The target was an HMA domain-containing protein from Spiroplasma.

Target sequence: MNKEIRIYIDALDCASCAVTIDKTMQRLNIQDYNVLIPLKEVQISFDEQIVSEKNILGKLKKAGYKGEIIND

Starting antibody Fv, numbered sequentially along each chain: VH: EVQLQQSGPELVKPGASVKISCKASGYSFNFVYINWMKQSPEKSLEWIGEILILDNERTDNQKFKAKATLTVDKSSSTAYMQLKSLTSEDSAVYYCARDSFDYWGQGTSVTVSS VL: DIVLTQSPASLAVSLGQRATISCRASESLRRKLLDMLQWYQQKPGQPPKVLIYAAYLRDSGVPARFSGSGSGTDFSLNIHPVEEDDIAMYFCQQDFSPPYTFGGGTKLEIK

All structures and binding outcomes here were predicted computationally, and none was measured.

## Trial 1

The first swap was heavy-chain L54G in CDR-H2, where the leucine only grazed target K62. Its predicted effect on binding was positive, and this design became the running best.

The glycine made no steady contact. Heavy-chain L52 lost touch with target K62, while heavy-chain D102 reached target S16. Removing a marginal side chain may have let the heavy chain settle differently.

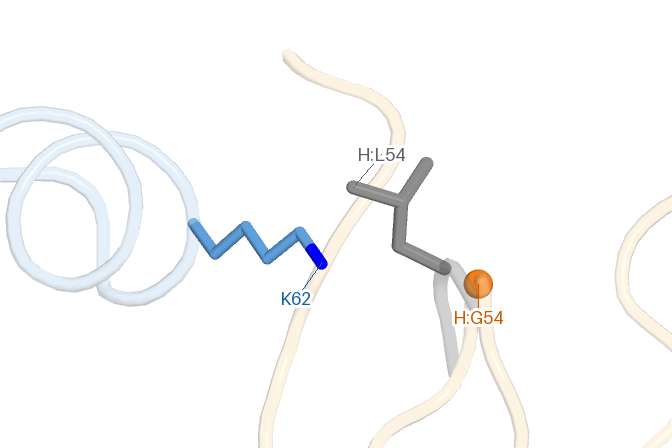
Heavy-chain L54G near target K62, with the old side chain gray, the new one orange and target residues blue. Only one of the repeated predictions is pictured each time, with dashes for its possible hydrogen bonds; a bond that most other predictions lack is treated as absent in the text.

## Trial 2

Heavy-chain F31L came with light-chain F96I. The first phenylalanine had rested against target K62, and the second had brushed target Q26. In this variant, predicted recognition of the target was far poorer than in the running best.

No reliable binding mode emerged, and the pair was dropped. Both swaps removed aromatic rings, but this trial could not separate their effects.

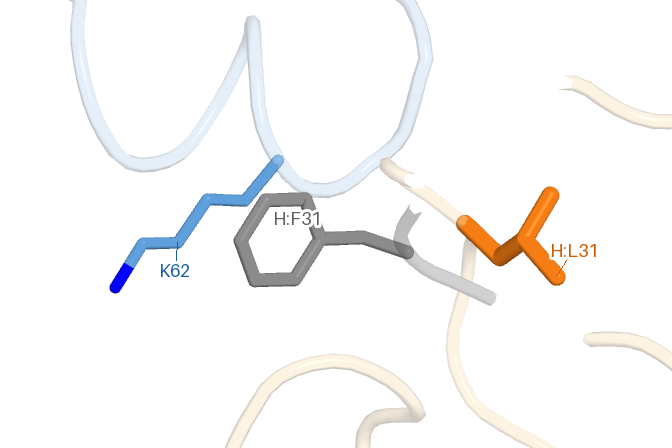
Heavy-chain F31L with target K62.

## Trial 3

The light chain received K32N and R58L. In CDR-L1, K32 had formed a salt bridge with target D32 and leaned on target Y33, while R58 had no steady contact. Bottom line on the pair: improved predicted binding, and both were kept.

The asparagine hydrogen-bonded to the backbone of target Y33, and light-chain R31 gained a hydrogen bond to target Q26. Light-chain L58 made no steady contact either. A short amide may suit this target strand better than a flexible lysine, though neither swap was tested alone.

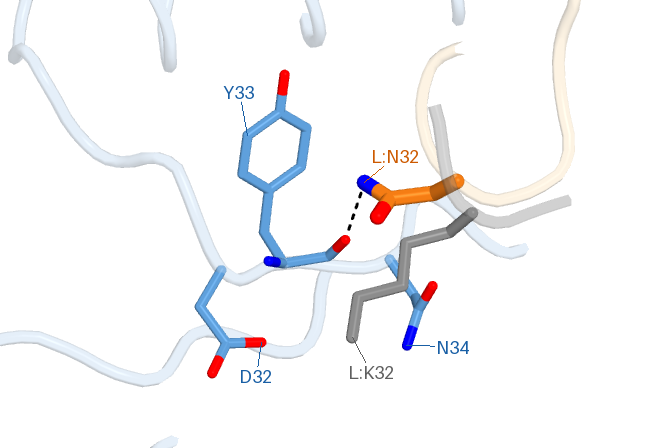
Light-chain K32N with target D32, Y33 and N34.

## Trial 4

Light-chain L57V shortened a CDR-L2 residue that sat against target A15. Predicted binding after the swap was worse than that of the running best, so leucine stayed.

Valine still reached A15, but light-chain Y53 lost contact with target V19. The shorter, beta-branched side chain may have disturbed the fit along this helix.

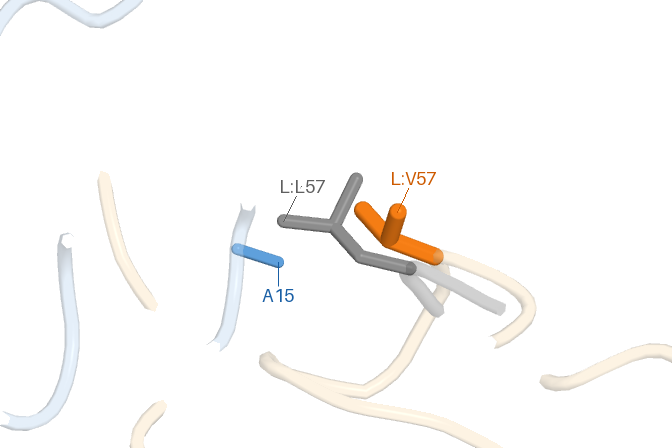
Light-chain L57V with target A15.

## Trial 5

Light-chain R31L replaced an arginine that formed a salt bridge with target D22 and hydrogen bonds to target Q26 and Y33, lying against all three. The swap made predicted binding far weaker and was discarded.

The variant could not be docked with confidence. Leucine has neither a charge nor side-chain hydrogen-bond donors, so it probably could not replace this link between the target's helix and strand.

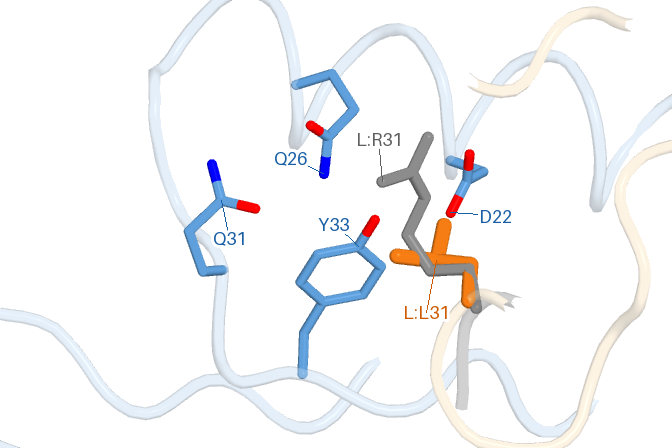
Light-chain R31L laid onto the earlier design's pose, with target D22, Q26, Q31 and Y33.

## Trial 6

The heavy chain received F29L and E50I. F29 had touched target K61, G64 and K66, and E50 had formed a salt bridge with target R27. The pair's predicted effect on binding was negative, and neither was kept.

The leucine reached only G64, and the isoleucine scarcely met R27. Either the smaller contact surface or the lost charge pair could explain the decline.

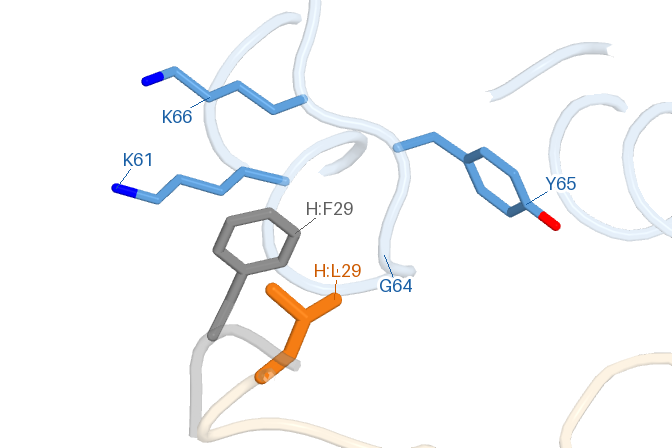
Heavy-chain F29L with target K61, G64, Y65 and K66.

## Trial 7

Heavy-chain D99E was paired with light-chain L33N. In CDR-H3, D99 had touched target T20, formed salt bridges with target K23 and R27, and made a backbone hydrogen bond to K23. L33 had only skimmed target N34 and L36. Predicted recognition improved over the running best, and both swaps were carried forward.

The glutamate kept the R27 bridge and the backbone bond, but lay against K23 without a salt bridge. The asparagine met N34 and hydrogen-bonded to the backbone of target V35. Light-chain N32 added a bond to the backbone of target Q31, and light-chain L34 reached V35. Closer pairing with the strand plausibly outweighed the losses, which included the heavy-chain D55 bridge to target K62 and the light-chain R31 bond to target Q26.

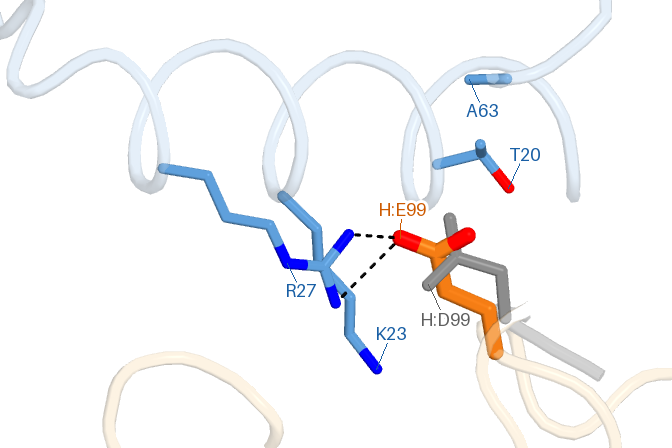
Heavy-chain D99E with target T20, K23, R27 and A63.

## Trial 8

Heavy-chain F31Y and Y33K came with light-chain L34Y and Y53L. The old heavy-chain residues had touched target K62 and R27, respectively. L34 had covered target A18 and V35, and Y53 had covered target A15, S16 and V19. Bottom line on the set: much poorer predicted binding, so it was dropped.

No trustworthy complex was found. A lysine facing R27 and reshaped hydrophobic contacts were both plausible causes.

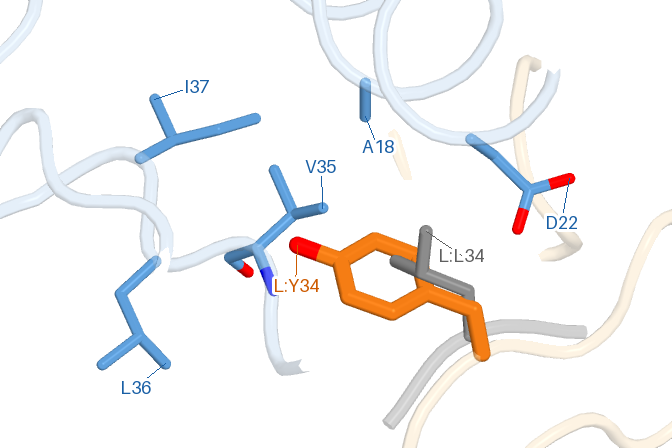
Light-chain L34Y laid onto the earlier design's pose, with target A18, D22, V35, L36 and I37.

## Trial 9

Heavy-chain F31L was tried alone, removing the ring that rested on target K62. Predicted binding was on par with that of the running best, which stayed unchanged.

The leucine had no steady contact, so touching K62 here seemed dispensable. That pointed to light-chain F96I, or the combination, as the problem in trial 2, although the background had since changed.

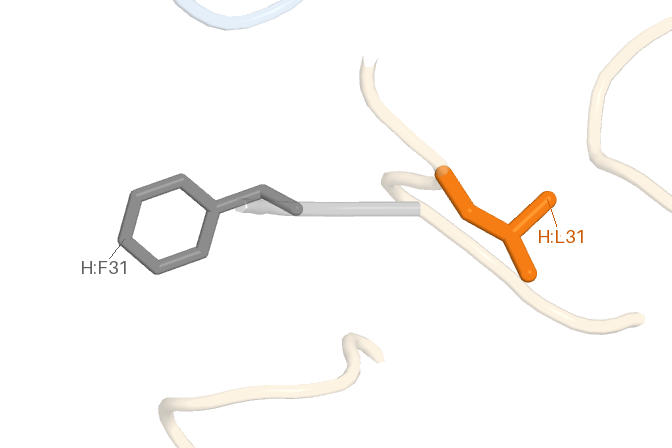
Heavy-chain F31L, with the old binder laid onto the new pose and no target residue close enough to draw.

## Trial 10

Heavy-chain F31L and E99R joined light-chain N32K and L57Y. F31 had touched target K62, E99 had engaged target K23 and R27, N32 had bonded to the backbone of target Q31 and Y33, and L57 had met target A15. The swaps made predicted binding far weaker, and none was kept.

The pose shifted. The arginine lost the R27 salt bridge, the lysine traded the backbone bonds for a bridge to target D32, and the tyrosine still met A15. Light-chain D95 also lost its bridge to K23. Reversing the charge beside two basic target residues was a likely contributor.

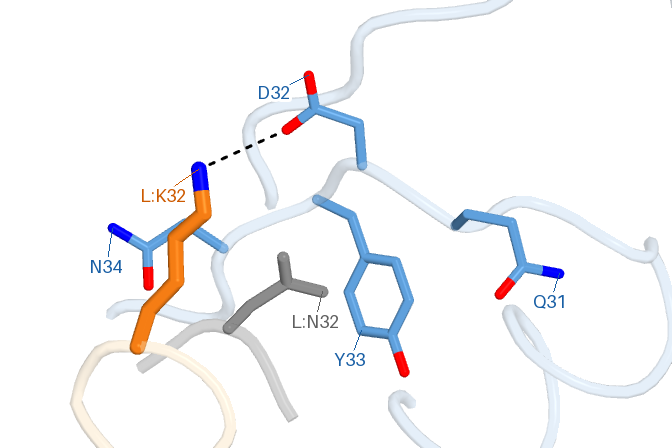
Light-chain N32K with target Q31, D32, Y33 and N34.

## Trial 11

The heavy chain received F29T, F31G, L52K and S100V. F29, F31 and S100 had touched target G64, K62 and V19, respectively, while L52 had no steady contact. The predicted effect on binding was neutral, and the running best stood.

The threonine and glycine lost their contacts, and the lysine sat near the like-charged target K59. Valine spread across target V19, T20 and K23, but heavy-chain E99 lost its backbone bond to K23. Gains and losses may have cancelled, or each may have been minor.

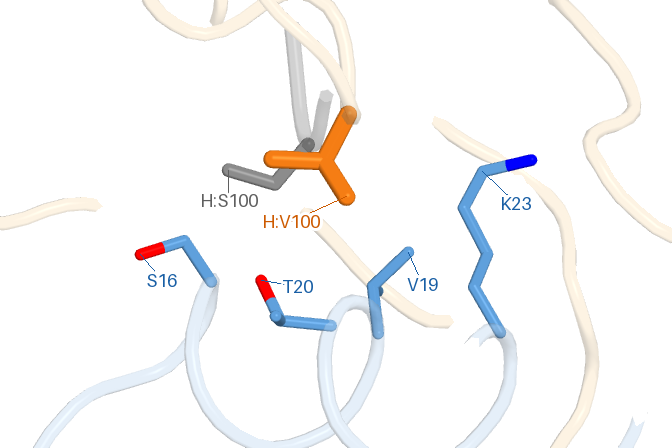
Heavy-chain S100V with target S16, V19, T20 and K23.

## Trial 12

Heavy-chain F31L and S100V were tried as a pair, replacing residues that touched target K62 and V19, respectively. Predicted recognition was about equal to that of the running best, so neither was adopted.

Leucine reached K62 this time, and valine again covered target V19, T20 and K23. As in trial 11, light-chain Y100 gained a hydrogen bond to K23 while heavy-chain E99 lost one. The valine's extra contact seemed to bring no net benefit here.

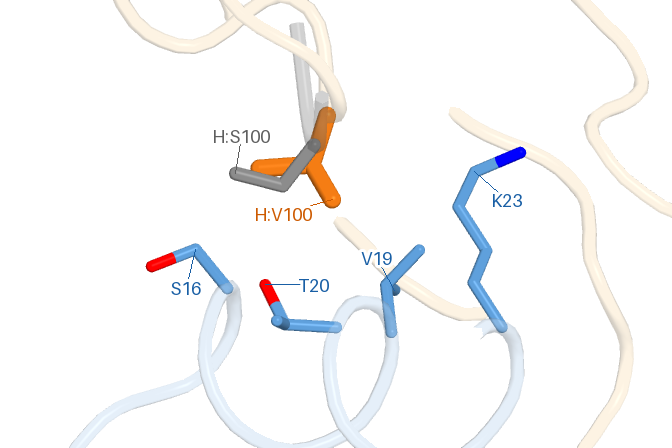
Heavy-chain S100V with target S16, V19, T20 and K23.

## Trial 13

Heavy-chain E57Y came with light-chain R31K, N32V and Q38F. E57 had no steady contact, and Q38 had grazed target V19. R31 had held target D22, Q26 and Y33, and N32 had bonded to the target's backbone. Bottom line on the set: far poorer predicted binding, and it was discarded.

The binding mode was uncertain. Lysine retains arginine's charge but not its flat, hydrogen-bonding head, and valine lacks asparagine's amide. Either could have mattered, as could the added aromatics.

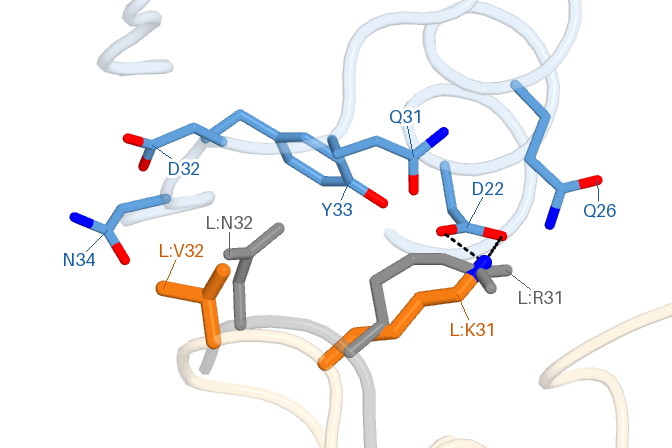
Light-chain N32V and R31K with target D22, Q26, Q31, D32, Y33 and N34.

## Trial 14

Heavy-chain F31Y and D102I accompanied light-chain R31Y and N32G. F31 had touched target K62 and D102 target S16, while R31 and N32 had gripped target D22 and the strand around target Y33. Predicted binding was much worse than that of the running best, which was retained.

Again there was no dependable placement. Removing both polar CDR-L1 side chains was a likely cause, consistent with trial 5.

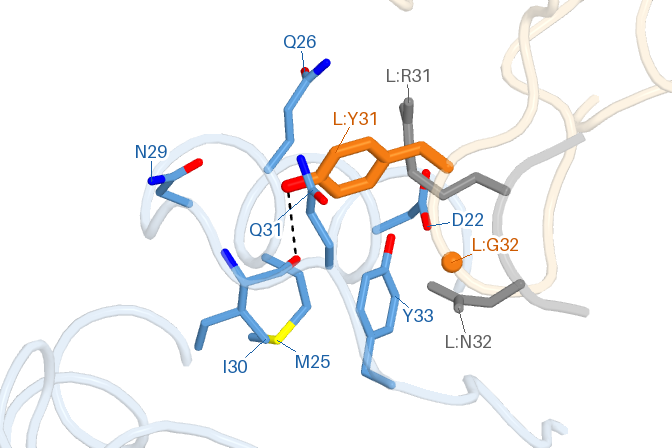
Light-chain R31Y and N32G with target D22, M25, Q26, N29, I30, Q31 and Y33.

## Trial 15

Heavy-chain E50Y was combined with light-chain M36N, L57F and Y100W. E50 had bridged to target R27, M36 had lain against target V19 and D22, L57 had met target A15, and Y100 had brushed target K23. Together they made predicted binding far weaker and were dropped.

No convincing complex formed in the prediction. The lost acid, the shorter polar replacement for methionine or crowding by larger rings could each have contributed.

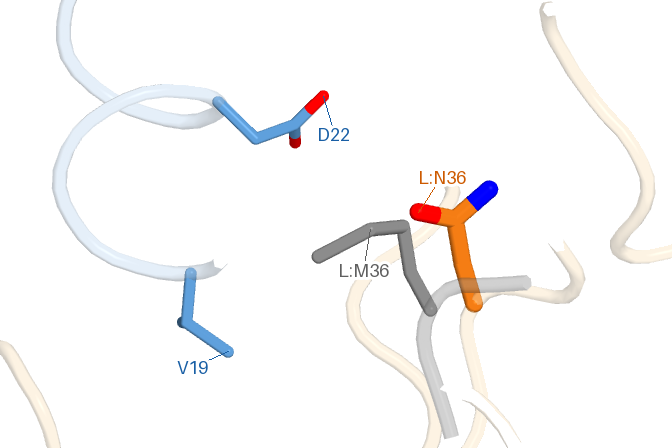
Light-chain M36N laid onto the earlier design's pose, with target V19 and D22.

## Trial 16

Heavy-chain S100V came with light-chain D95S, P98N and Y100M, all three in CDR-L3. S100 had touched target V19, D95 had formed a salt bridge with target K23, Y100 had grazed K23, and P98 had no steady contact. The predicted effect on binding was positive, and all four entered the running best.

Valine covered target S16, V19 and T20, and methionine lay against K23. The serine made only glancing contacts and the asparagine no steady ones, while heavy-chain E99 lost its backbone bond and light-chain M36 left V19. Since designs with S100V had been neutral before, the light-chain swaps probably contributed, perhaps through methionine fitting along the lysine's hydrocarbon stem.

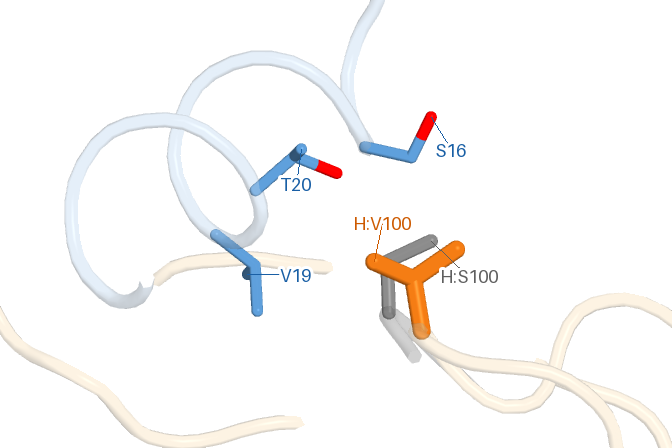
Heavy-chain S100V with target S16, V19 and T20.

## Trial 17

Heavy-chain Y33R joined light-chain R31N, L34I and M36P. The tyrosine had rested on target R27, R31 had held target D22, Q26 and Y33, L34 had covered target A18 and V35, and M36 had touched D22. Predicted recognition was far poorer than in the running best, so the set was dropped.

The new arginine faced the like-charged R27. The asparagine hydrogen-bonded to target D22 and Y33 without a salt bridge, isoleucine lost A18, and proline scarcely reached D22. Repulsion and a looser CDR-L1 grip probably outweighed the contacts gained elsewhere.

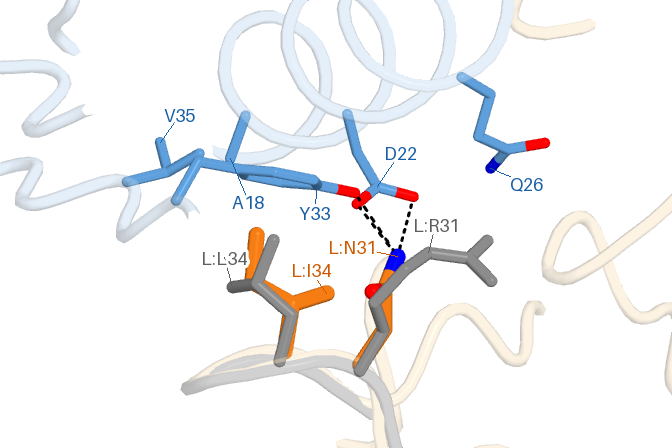
Light-chain R31N and L34I with target A18, D22, Q26, Y33 and V35.

## The final design

The best design overall came from trial 16, with a confidently modelled interface and far better predicted binding than the start. It carried heavy-chain L54G, D99E and S100V, and light-chain K32N, L33N, R58L, D95S, P98N and Y100M.

Final sequence: VH: EVQLQQSGPELVKPGASVKISCKASGYSFNFVYINWMKQSPEKSLEWIGEILIGDNERTDNQKFKAKATLTVDKSSSTAYMQLKSLTSEDSAVYYCAREVFDYWGQGTSVTVSS VL: DIVLTQSPASLAVSLGQRATISCRASESLRRNNLDMLQWYQQKPGQPPKVLIYAAYLLDSGVPARFSGSGSGTDFSLNIHPVEEDDIAMYFCQQSFSNPMTFGGGTKLEIK

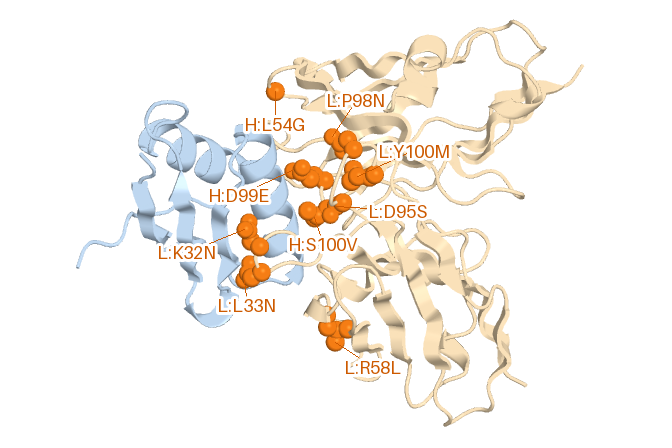
The final complex, with the target pale blue, the binder pale orange and side chains that differ from the start as orange spheres.

## What this target wants

The predictions most clearly favored arginine at light-chain 31, linking target D22, Q26 and Y33. Every design that replaced it fared far worse, though only leucine was tested alone. Beside it, the better designs had asparagines at light-chain 32 and 33, bonding to the target's backbone from Q31 to V35.

Along the helix from target A15 to K23, the predictions favored largely hydrophobic cover. Light-chain L34, M36, Y53, L57 and M100 and heavy-chain V100 supplied it, and L57 did better than valine. At target R27 they favored acids at heavy-chain 50 and 99, with tyrosine at heavy-chain 33. Contact with target K62 seemed optional, as did salt bridges to target D32 and K23.

The changes to avoid, judging mostly from combined swaps, were positive charges facing target R27, loss of the CDR-L1 polar side chains, and replacement of light-chain F96 despite its slight contact with the target.